Biochemist: The target is a DNA-binding, helix-turn-helix domain-containing protein from a viral metagenome, and the sequence shown may be only one domain of it.
Target sequence: MQTVKYDTSETGWRTILKDYAADLLEKFILEWRLEGKTFEMNSGEAFRYESKQLEEQDRTISRASIIFALNDMVDMGLLAYRDKTGKGGHHRVYSLAMTPLQLEVYVVTNILQRVRDTWPDVYQKVVEVVQ
The binder is a nanobody.
Starting sequence: QVQLVESGGGLVQAGGSLRLSCTASGRTSDIFNMAWFRQAPGKEREFLATVLLDLGFTYYMDSVKGRFTISRDKGKNTVYLQMDSLKPEDTAVYYCTAMRRGFGKYDYWGQGTQVTVSS

Modelled complex:
């Protein structure tokens, strides 16, 4: 079983995601805020978006890597998808599985609970002080 | 390890209600959140709703928002999905799943329970 590593040398979503996955998640979040509601992308749209971002860094990425990143984020509970039937057959359309605020709560609570599990007595004393 | 067992599926008429239960056993203190998915014949599994157990915060996909309610009892061993205003398109196998703390993935899955909504 694999766990997500928290990279304290990074900020934002890169603390728990590879850079191209973080870029994609940040795109979903930005569009949620602009559109005020559900924003969706299929893997082709995600691939075109991230390829353009990486091109400015003289980097490339495969479509397979983008699909893996999207599905990894589904497995993490950050994204969801639905089936869409259209030209070219059946494909996935991805969207956020939480509001942007809820995603932040997800990260903070996961970190705090790891601290609580590591030092339960200290955690309890700190909680008592801040009441 | 965590084991999940769903119950409460069955046959119901359109407009009706059904409540699904998911009972967790084993190392349940490691669970960060639980979720419900469903899978209709010929379709992939579809995320429906989630609850973060310590804060009680919930999220619903648009297709079920306002009709389905996810909740957890005080013991935190059982999660419910209350399904109201059921439609024939809600016919599916419903799965309960759980994610461990530490930015895990949905690694624990129940066997599924069949829900059939007739017109």
């Amino acid at each position: 079983m694999q766990t997500v590593k928290y990279d304290t040398s990074e900020t934002g979503w890169r603390t728990i995601l590879k850079d191209y996955a973080a870029d994609l998640l940040e795109k979903f979040i930005l569009e949620w805020r602009l559109e005020g509601k559900t924003f969706e992308m299929n893997s082709g749209e995600a691939f075109r978006y991230e390829s353009k971002q990486l091109e400015e860094q003289d980097r490339t990425i495969s479509r397979a890597s983008i699909i893996f990143a999207l599905n990894d984020m589904v497995d993490m509970g950050l994204l969801a998808y639905r089936d869409k039937t259209g030209k070219g057959g059946h494909h996935r359309v991805y969207s956020l599985a939480m509001t942007p605020l809820q995603l932040e709560v997800y990260v903070v609570t996961n970190i705090l609970q790891r601290v609580r599990d590591t030092w339960p007595d200290v955690y309890q004393k700190v909680v008592e002080v801040v009441q | 390890q965590v084991q999940l067992v769903e119950s409460g599926g069955g046959l119901v008429q359109a407009g009706g209600s059904l409540r699904l239960s998911c009972t967790a056993s084993g190392r349940t203190s490691d669970i960060f959140n639980m979720a419900w998915f469903r899978q209709a014949p010929g379709k992939e599994r579809e995320f429906l709703a989630t609850v973060l157990l310590d804060l009680g915060f919930t999220y619903y996909m648009d297709s079920v928002k306002g009709r389905f309610t996810i909740s957890r009892d005080k013991g935190k061993n059982t999660v419910y999905l209350q399904m109201d205003s059921l439609k024939p398109e809600d016919t599916a196998v419903y799965y309960c799943t759980a994610m461990r703390r530490g930015f895990g993935k949905y690694d624990y899955w129940g066997q599924g329970t069949q829900v059939t909504v007739s017109s």
Every structure here, and every verdict on binding, comes from computation and not from a laboratory measurement.

Biochemist: Step 1 is Y59W, in CDR2, counting residues straight along the chain. What happens when that tyrosine becomes tryptophan?

Structural biologist: The model predicts worse binding, so the starting design stays the current lead. The binder's Y59 rests against A97, M98 and T99 of the target. With W59, the model no longer settles on a confident placement. Tryptophan is bulkier, and perhaps this spot has no room for it.

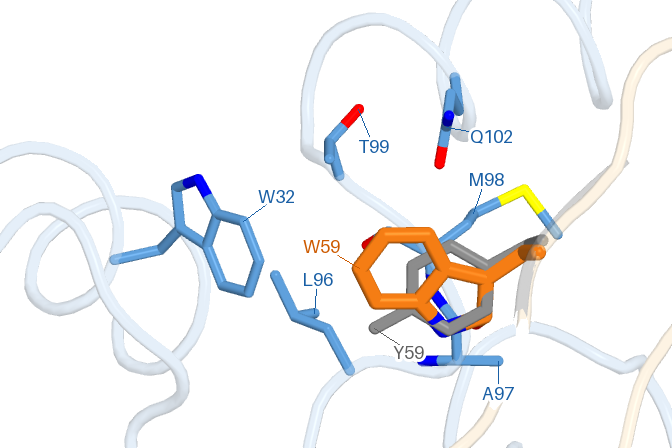
Y59W, with the old side chain in gray, the new one in orange, and target residues including A97, M98 and T99 in blue. Each close-up shows one of several predicted models, with close polar atoms joined by dashes; the text goes by what most predictions agree on, which may be fewer bonds.

Biochemist: Step 2 moves to CDR3 with R101N. Does asparagine serve in place of arginine?

Structural biologist: It is less likely to bind, by the model, and the lead is unchanged. The binder's R101 has a hydrogen bond to the target's Q113 and a salt bridge with its D117. N101 is shorter and uncharged, so it cannot form that salt bridge, which probably accounts for the loss. Its own contacts are not confidently modelled.

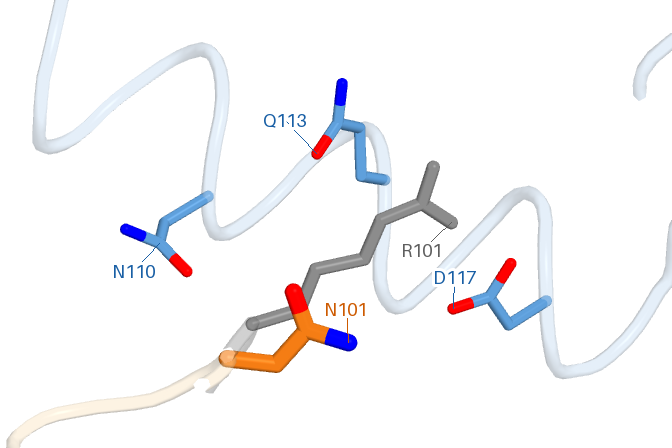
R101N laid onto the earlier design's pose, with the target's N110, Q113 and D117.

Biochemist: Step 3 makes four substitutions at once: D54F in CDR2, and R101K, F103L and Y106A in CDR3. How does the set do?

Structural biologist: It is predicted to bind far worse, and the lead holds. In the lead, D54 hydrogen-bonds to the target's Q113, F103 sits among V4, I16, Y106, V107, N110 and I111, and Y106 pairs backbone to backbone with D75. None of the four new residues has a trustworthy position. Removing two aromatic side chains may hurt, but the blame can't be divided among the four.

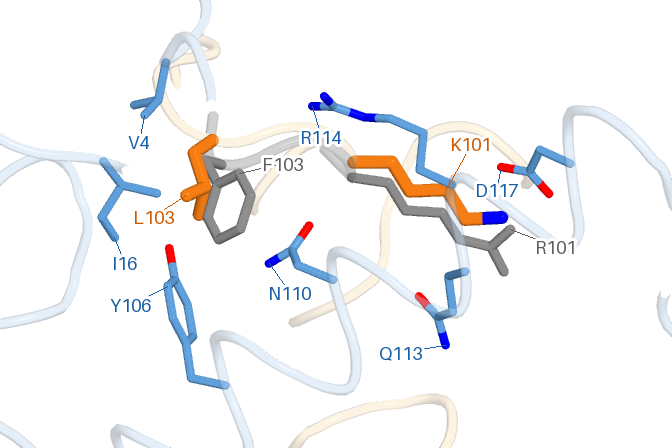
F103L and R101K laid onto the earlier design's pose, near the target's V4, I16, Y106, N110, Q113 and D117.

Biochemist: Step 4 tests position 103 alone, with F103Y. That adds only a hydroxyl to the ring. Is it tolerated?

Structural biologist: No, the model makes it far less likely to bind, and the lead remains. F103 is surrounded largely by nonpolar target residues, among them V4, I16 and V107. Y103 is still aromatic, so the likeliest problem is its added polar group in a greasy setting. The model gives it no reliable pose.

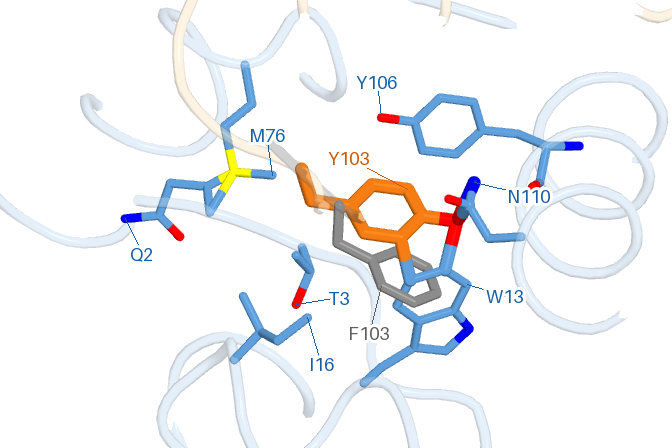
F103Y, with the target's I16, M76, Y106 and N110 among the residues drawn.

Biochemist: Step 5 combines D54E in CDR2 with R100E, R101K and K105R in CDR3. What is the verdict?

Structural biologist: The set is predicted to bind better, and it becomes the current lead. E54 now reaches the target's R116 in a salt bridge and touches Q113. K101 keeps the salt bridge with D117, though it lies near the like-charged R116. R105 keeps K105's salt bridge with D72 and its contacts with D75 and M76, while E100 only grazes M1. The new charge pairing at E54 may help, but no single substitution can claim the gain.

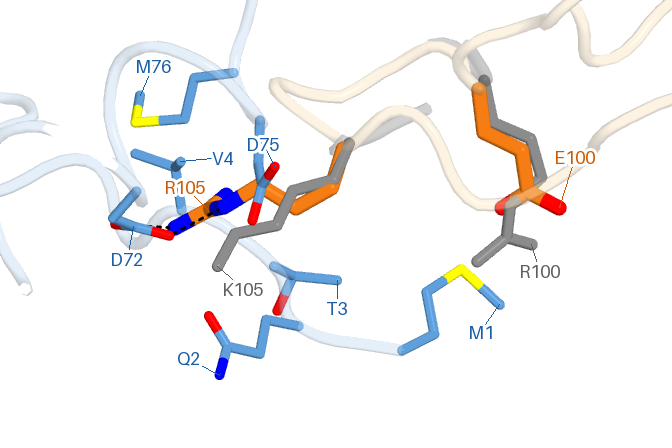
K105R and R100E, with the target's M1, D72, D75 and M76 among the residues drawn.

Biochemist: Step 6 starts from that lead and makes E54A and L55Y in CDR2, and M99Y and R105K in CDR3. Does it hold up?

Structural biologist: Binding is predicted to be far worse, so the step 5 design stays in front. E54A gives up the charge that meets the target's R116. L55 had been touching T109, and M99 had been touching M76. R105K merely restores the starting residue, which made the same contacts there. Losing the E54 charge is a plausible contributor, but the four changes can't be separated, and none is confidently placed.

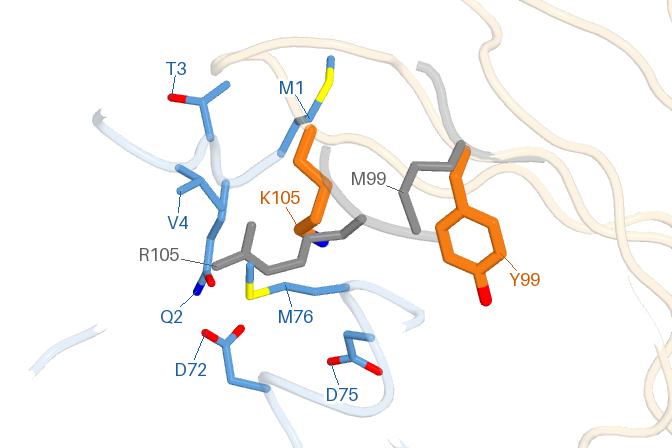
R105K and M99Y laid onto the earlier design's pose, with the target's D72, D75 and M76 among the residues drawn.

Biochemist: Step 7 is E54V alone. Can a small greasy side chain replace the glutamate?

Structural biologist: The prediction is much weaker binding, and the lead stands. V54 does find contacts, with the target's T109 and Q113, but the salt bridge with R116 is gone. Since valine carries no charge, that loss is the likely reason.

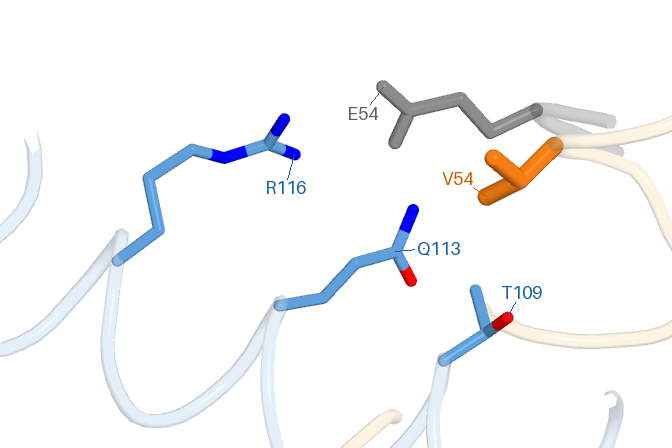
E54V, with the target's T109, Q113 and R116.

Biochemist: Step 8 is K101P, back in CDR3. What does proline do there?

Structural biologist: By the model, this version is far less likely to bind, and the lead is kept. K101 has a salt bridge with the target's D117, despite the nearby positive charge of R116. Proline has no charge to offer D117, which probably costs binding, and P101 has no dependable pose.

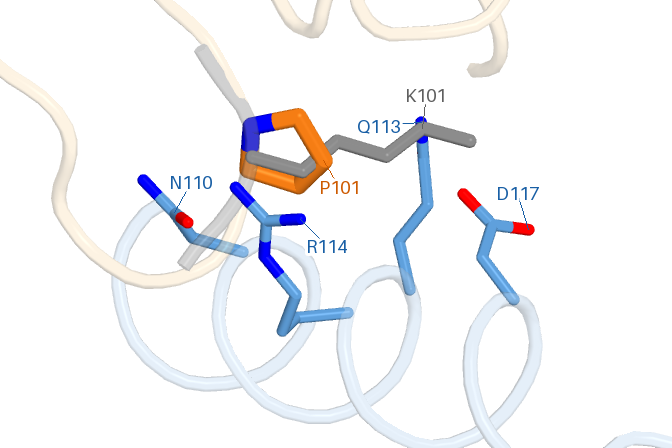
K101P, with the target's N110, Q113, R114 and D117.

Biochemist: Step 9 is F57L in CDR2, trading a ring for a smaller nonpolar side chain. Any effect?

Structural biologist: Predicted binding is about the same, so the lead is not replaced. F57 rests on the target's V105, and L57 only just reaches it. Elsewhere, the binder's F103 gains contact with M76 and L78, while T58 loses a backbone hydrogen bond to Q102 and Y59 lets go of A97 and T99. These gains and losses may roughly cancel.

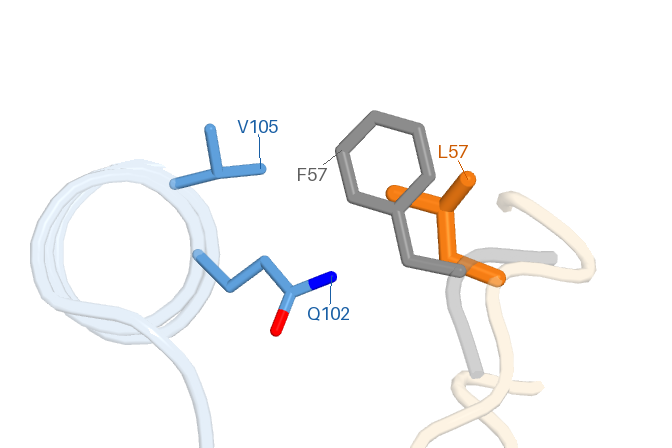
F57L, with the target's Q102 and V105.

Biochemist: Step 10 groups E54A and L55Y in CDR2 with R105K and Y106P in CDR3. How does that fare?

Structural biologist: The model expects far worse binding, and the lead carries on. E54A again removes the partner of the target's R116. Y106 pairs with D75 through its backbone and touches G77 as well, and proline's rigid backbone may not suit that pairing. No substituted residue is placed with confidence, and the set doesn't show which change matters most.

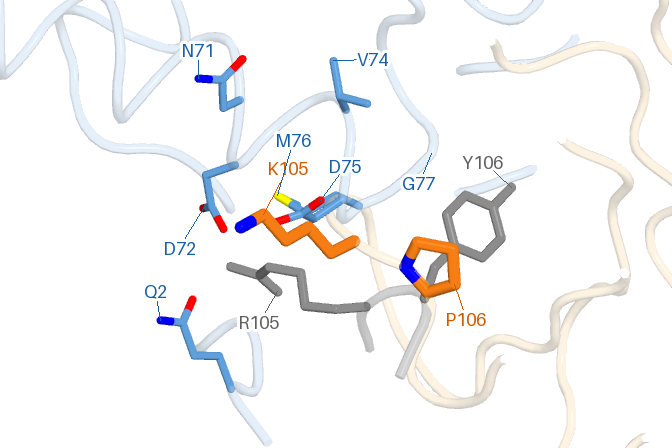
R105K and Y106P laid onto the earlier design's pose, with the target's D72, D75, M76 and G77 among the residues drawn.

Biochemist: Step 11 is E100G in CDR3, at a residue that only grazes the target's M1. Does it matter?

Structural biologist: It does: the design is predicted to bind far worse, and the lead is unchanged. So slight a contact doesn't explain so large a drop. Glycine is more flexible, which might unsettle the loop, but that is a guess. G100 has no confident position.

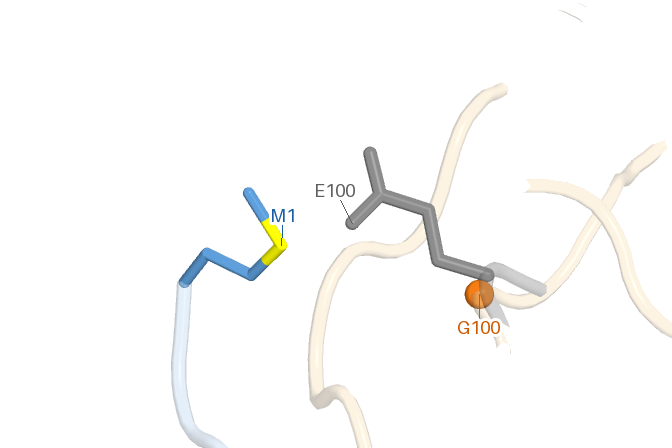
E100G laid onto the earlier design's pose, with the target's M1.

Biochemist: Step 12 spans three loops: F32N in CDR1, Y59V in CDR2, and G104L and R105N in CDR3. What comes of it?

Structural biologist: Much worse binding is predicted, and the lead survives. F32 had lain against the target's Y106, T109, N110 and Q113. Y59 had hydrogen-bonded to the backbone of L96, G104 had made only faint contact, and R105 had held D72. Losing two aromatic rings and a charge could well be costly, though the shares are unknown and the new contacts are unreliable.

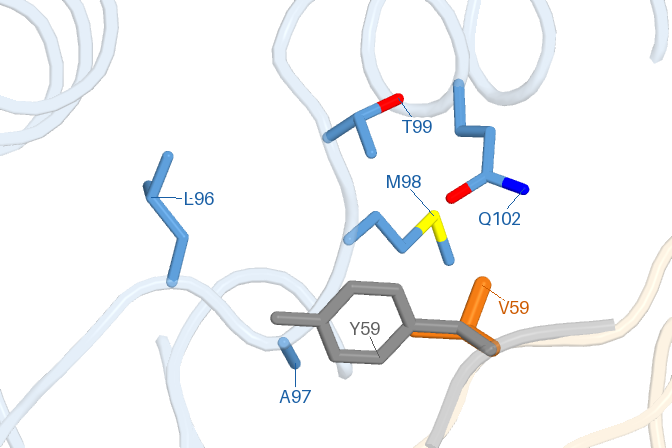
Y59V laid onto the earlier design's pose, with the target's L96, A97, M98, T99 and Q102.

Biochemist: Step 13 returns to position 103 with F103M. Methionine is nonpolar too. Is that enough?

Structural biologist: Apparently not, as the model rates it far less likely to bind and the lead stays. F103 still fills the same nonpolar surroundings, and its backbone bonds to the target's V4 and N110. Methionine is greasy but has no ring, so the flat aromatic face may be what is missed. M103 gets no clear pose.

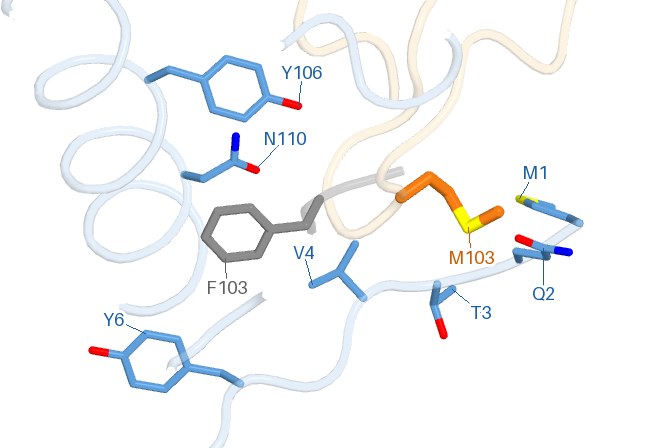
F103M laid onto the earlier design's pose, with the target's V4, Y6, Y106 and N110 among the residues drawn.

Biochemist: Step 14 is R105L, a single substitution in CDR3. Can leucine stand in for arginine?

Structural biologist: Predicted binding falls a long way, and the lead is retained. R105 forms a salt bridge with the target's D72 and lies along D75 and M76. Leucine can neither pair with a charge nor hydrogen-bond through its side chain, a likely handicap beside two acidic residues. Its placement is uncertain.

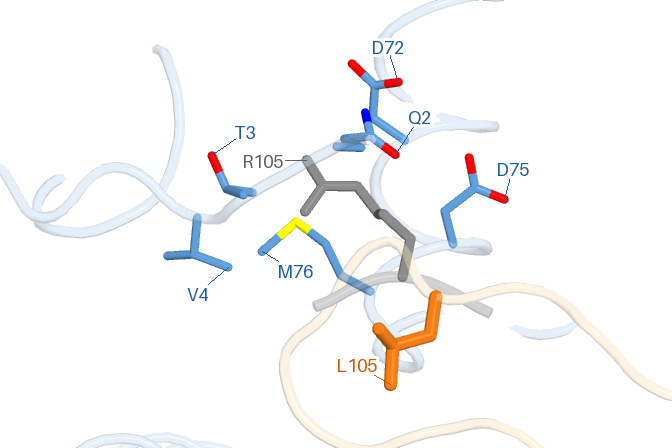
R105L, with the target's D72, D75 and M76 among the residues drawn.

Biochemist: Step 15 changes four CDR3 residues: K101T, F103R, Y106T and Y108F. What does the model say?

Structural biologist: It is far less likely to bind, by the model, so the lead persists. K101T drops the charge facing the target's D117, and F103R puts a charge into a largely nonpolar pocket. Either could do harm. Y106 loses its ring, whereas Y108 had no steady contact to lose. The effects remain tangled, with no confident pose for any of the four.

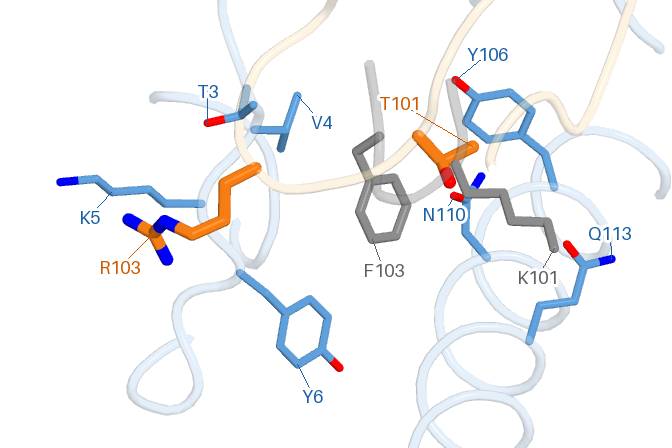
F103R and K101T laid onto the earlier design's pose, with the target's V4, Y106, N110 and Q113 among the residues drawn.

Biochemist: Step 16 is R105Y, putting an aromatic residue where the arginine sits. What follows?

Structural biologist: The model predicts far better binding, and this design takes over as the current lead. Y105 gives up the salt bridge with the target's D72 but keeps a hydrogen bond to it. It still touches D75 and M76, and adds Q2, T3 and V4. Tyrosine offers both a broad ring and a polar group, which probably suits this mixed surface.

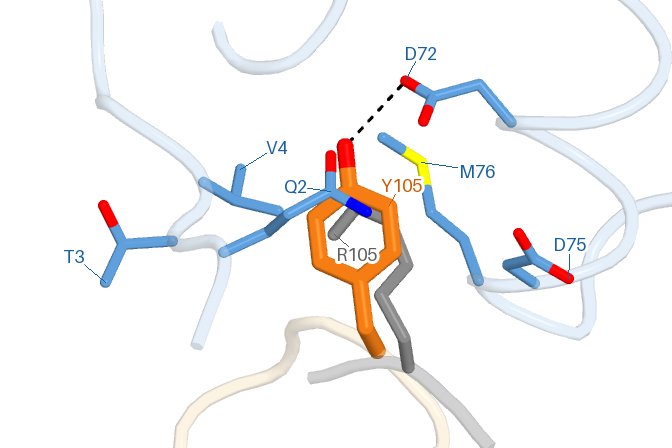
R105Y, with the target's Q2, T3, V4, D72, D75 and M76.

Biochemist: That was the last step. Which design is best overall?

Structural biologist: The step 16 design, predicted to bind far better than the start. It carries D54E, R100E, R101K and K105Y.
Final sequence: QVQLVESGGGLVQAGGSLRLSCTASGRTSDIFNMAWFRQAPGKEREFLATVLLELGFTYYMDSVKGRFTISRDKGKNTVYLQMDSLKPEDTAVYYCTAMEKGFGYYDYWGQGTQVTVSS

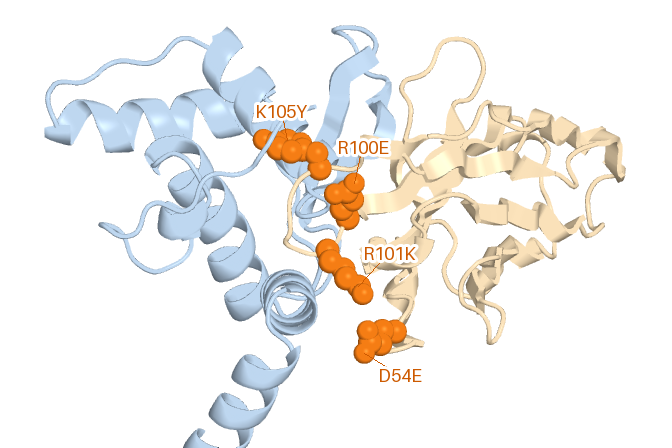
The whole final complex, with the target in pale blue, the binder in pale orange, and side chains that differ from the start as orange spheres.

Biochemist: So what does this target want from a binder?

Structural biologist: The predictions favor phenylalanine at 103, set among the target's V4, I16, Y106 and V107. Tyrosine and methionine each failed there alone, so avoid both added polarity and loss of the ring. At 105, they favor a side chain that is both broad and polar. Tyrosine did best, arginine served, and leucine alone did badly.

Biochemist: And the charged positions?

Structural biologist: At 54, keep a glutamate to meet the target's R116, since valine alone was much worse. Whether glutamate beats the original aspartate was never isolated. At 101, keep a positive charge for D117: arginine and lysine both appear in leading designs, while asparagine and proline each lowered predicted binding. Avoid glycine at 100, though the reason is unclear.

Biochemist: What about the rest?

Structural biologist: Position 59 favors tyrosine over tryptophan, and 57 accepts phenylalanine or leucine. F32 and Y106 also make contacts worth keeping, but they changed only in groups, so their individual importance remains open.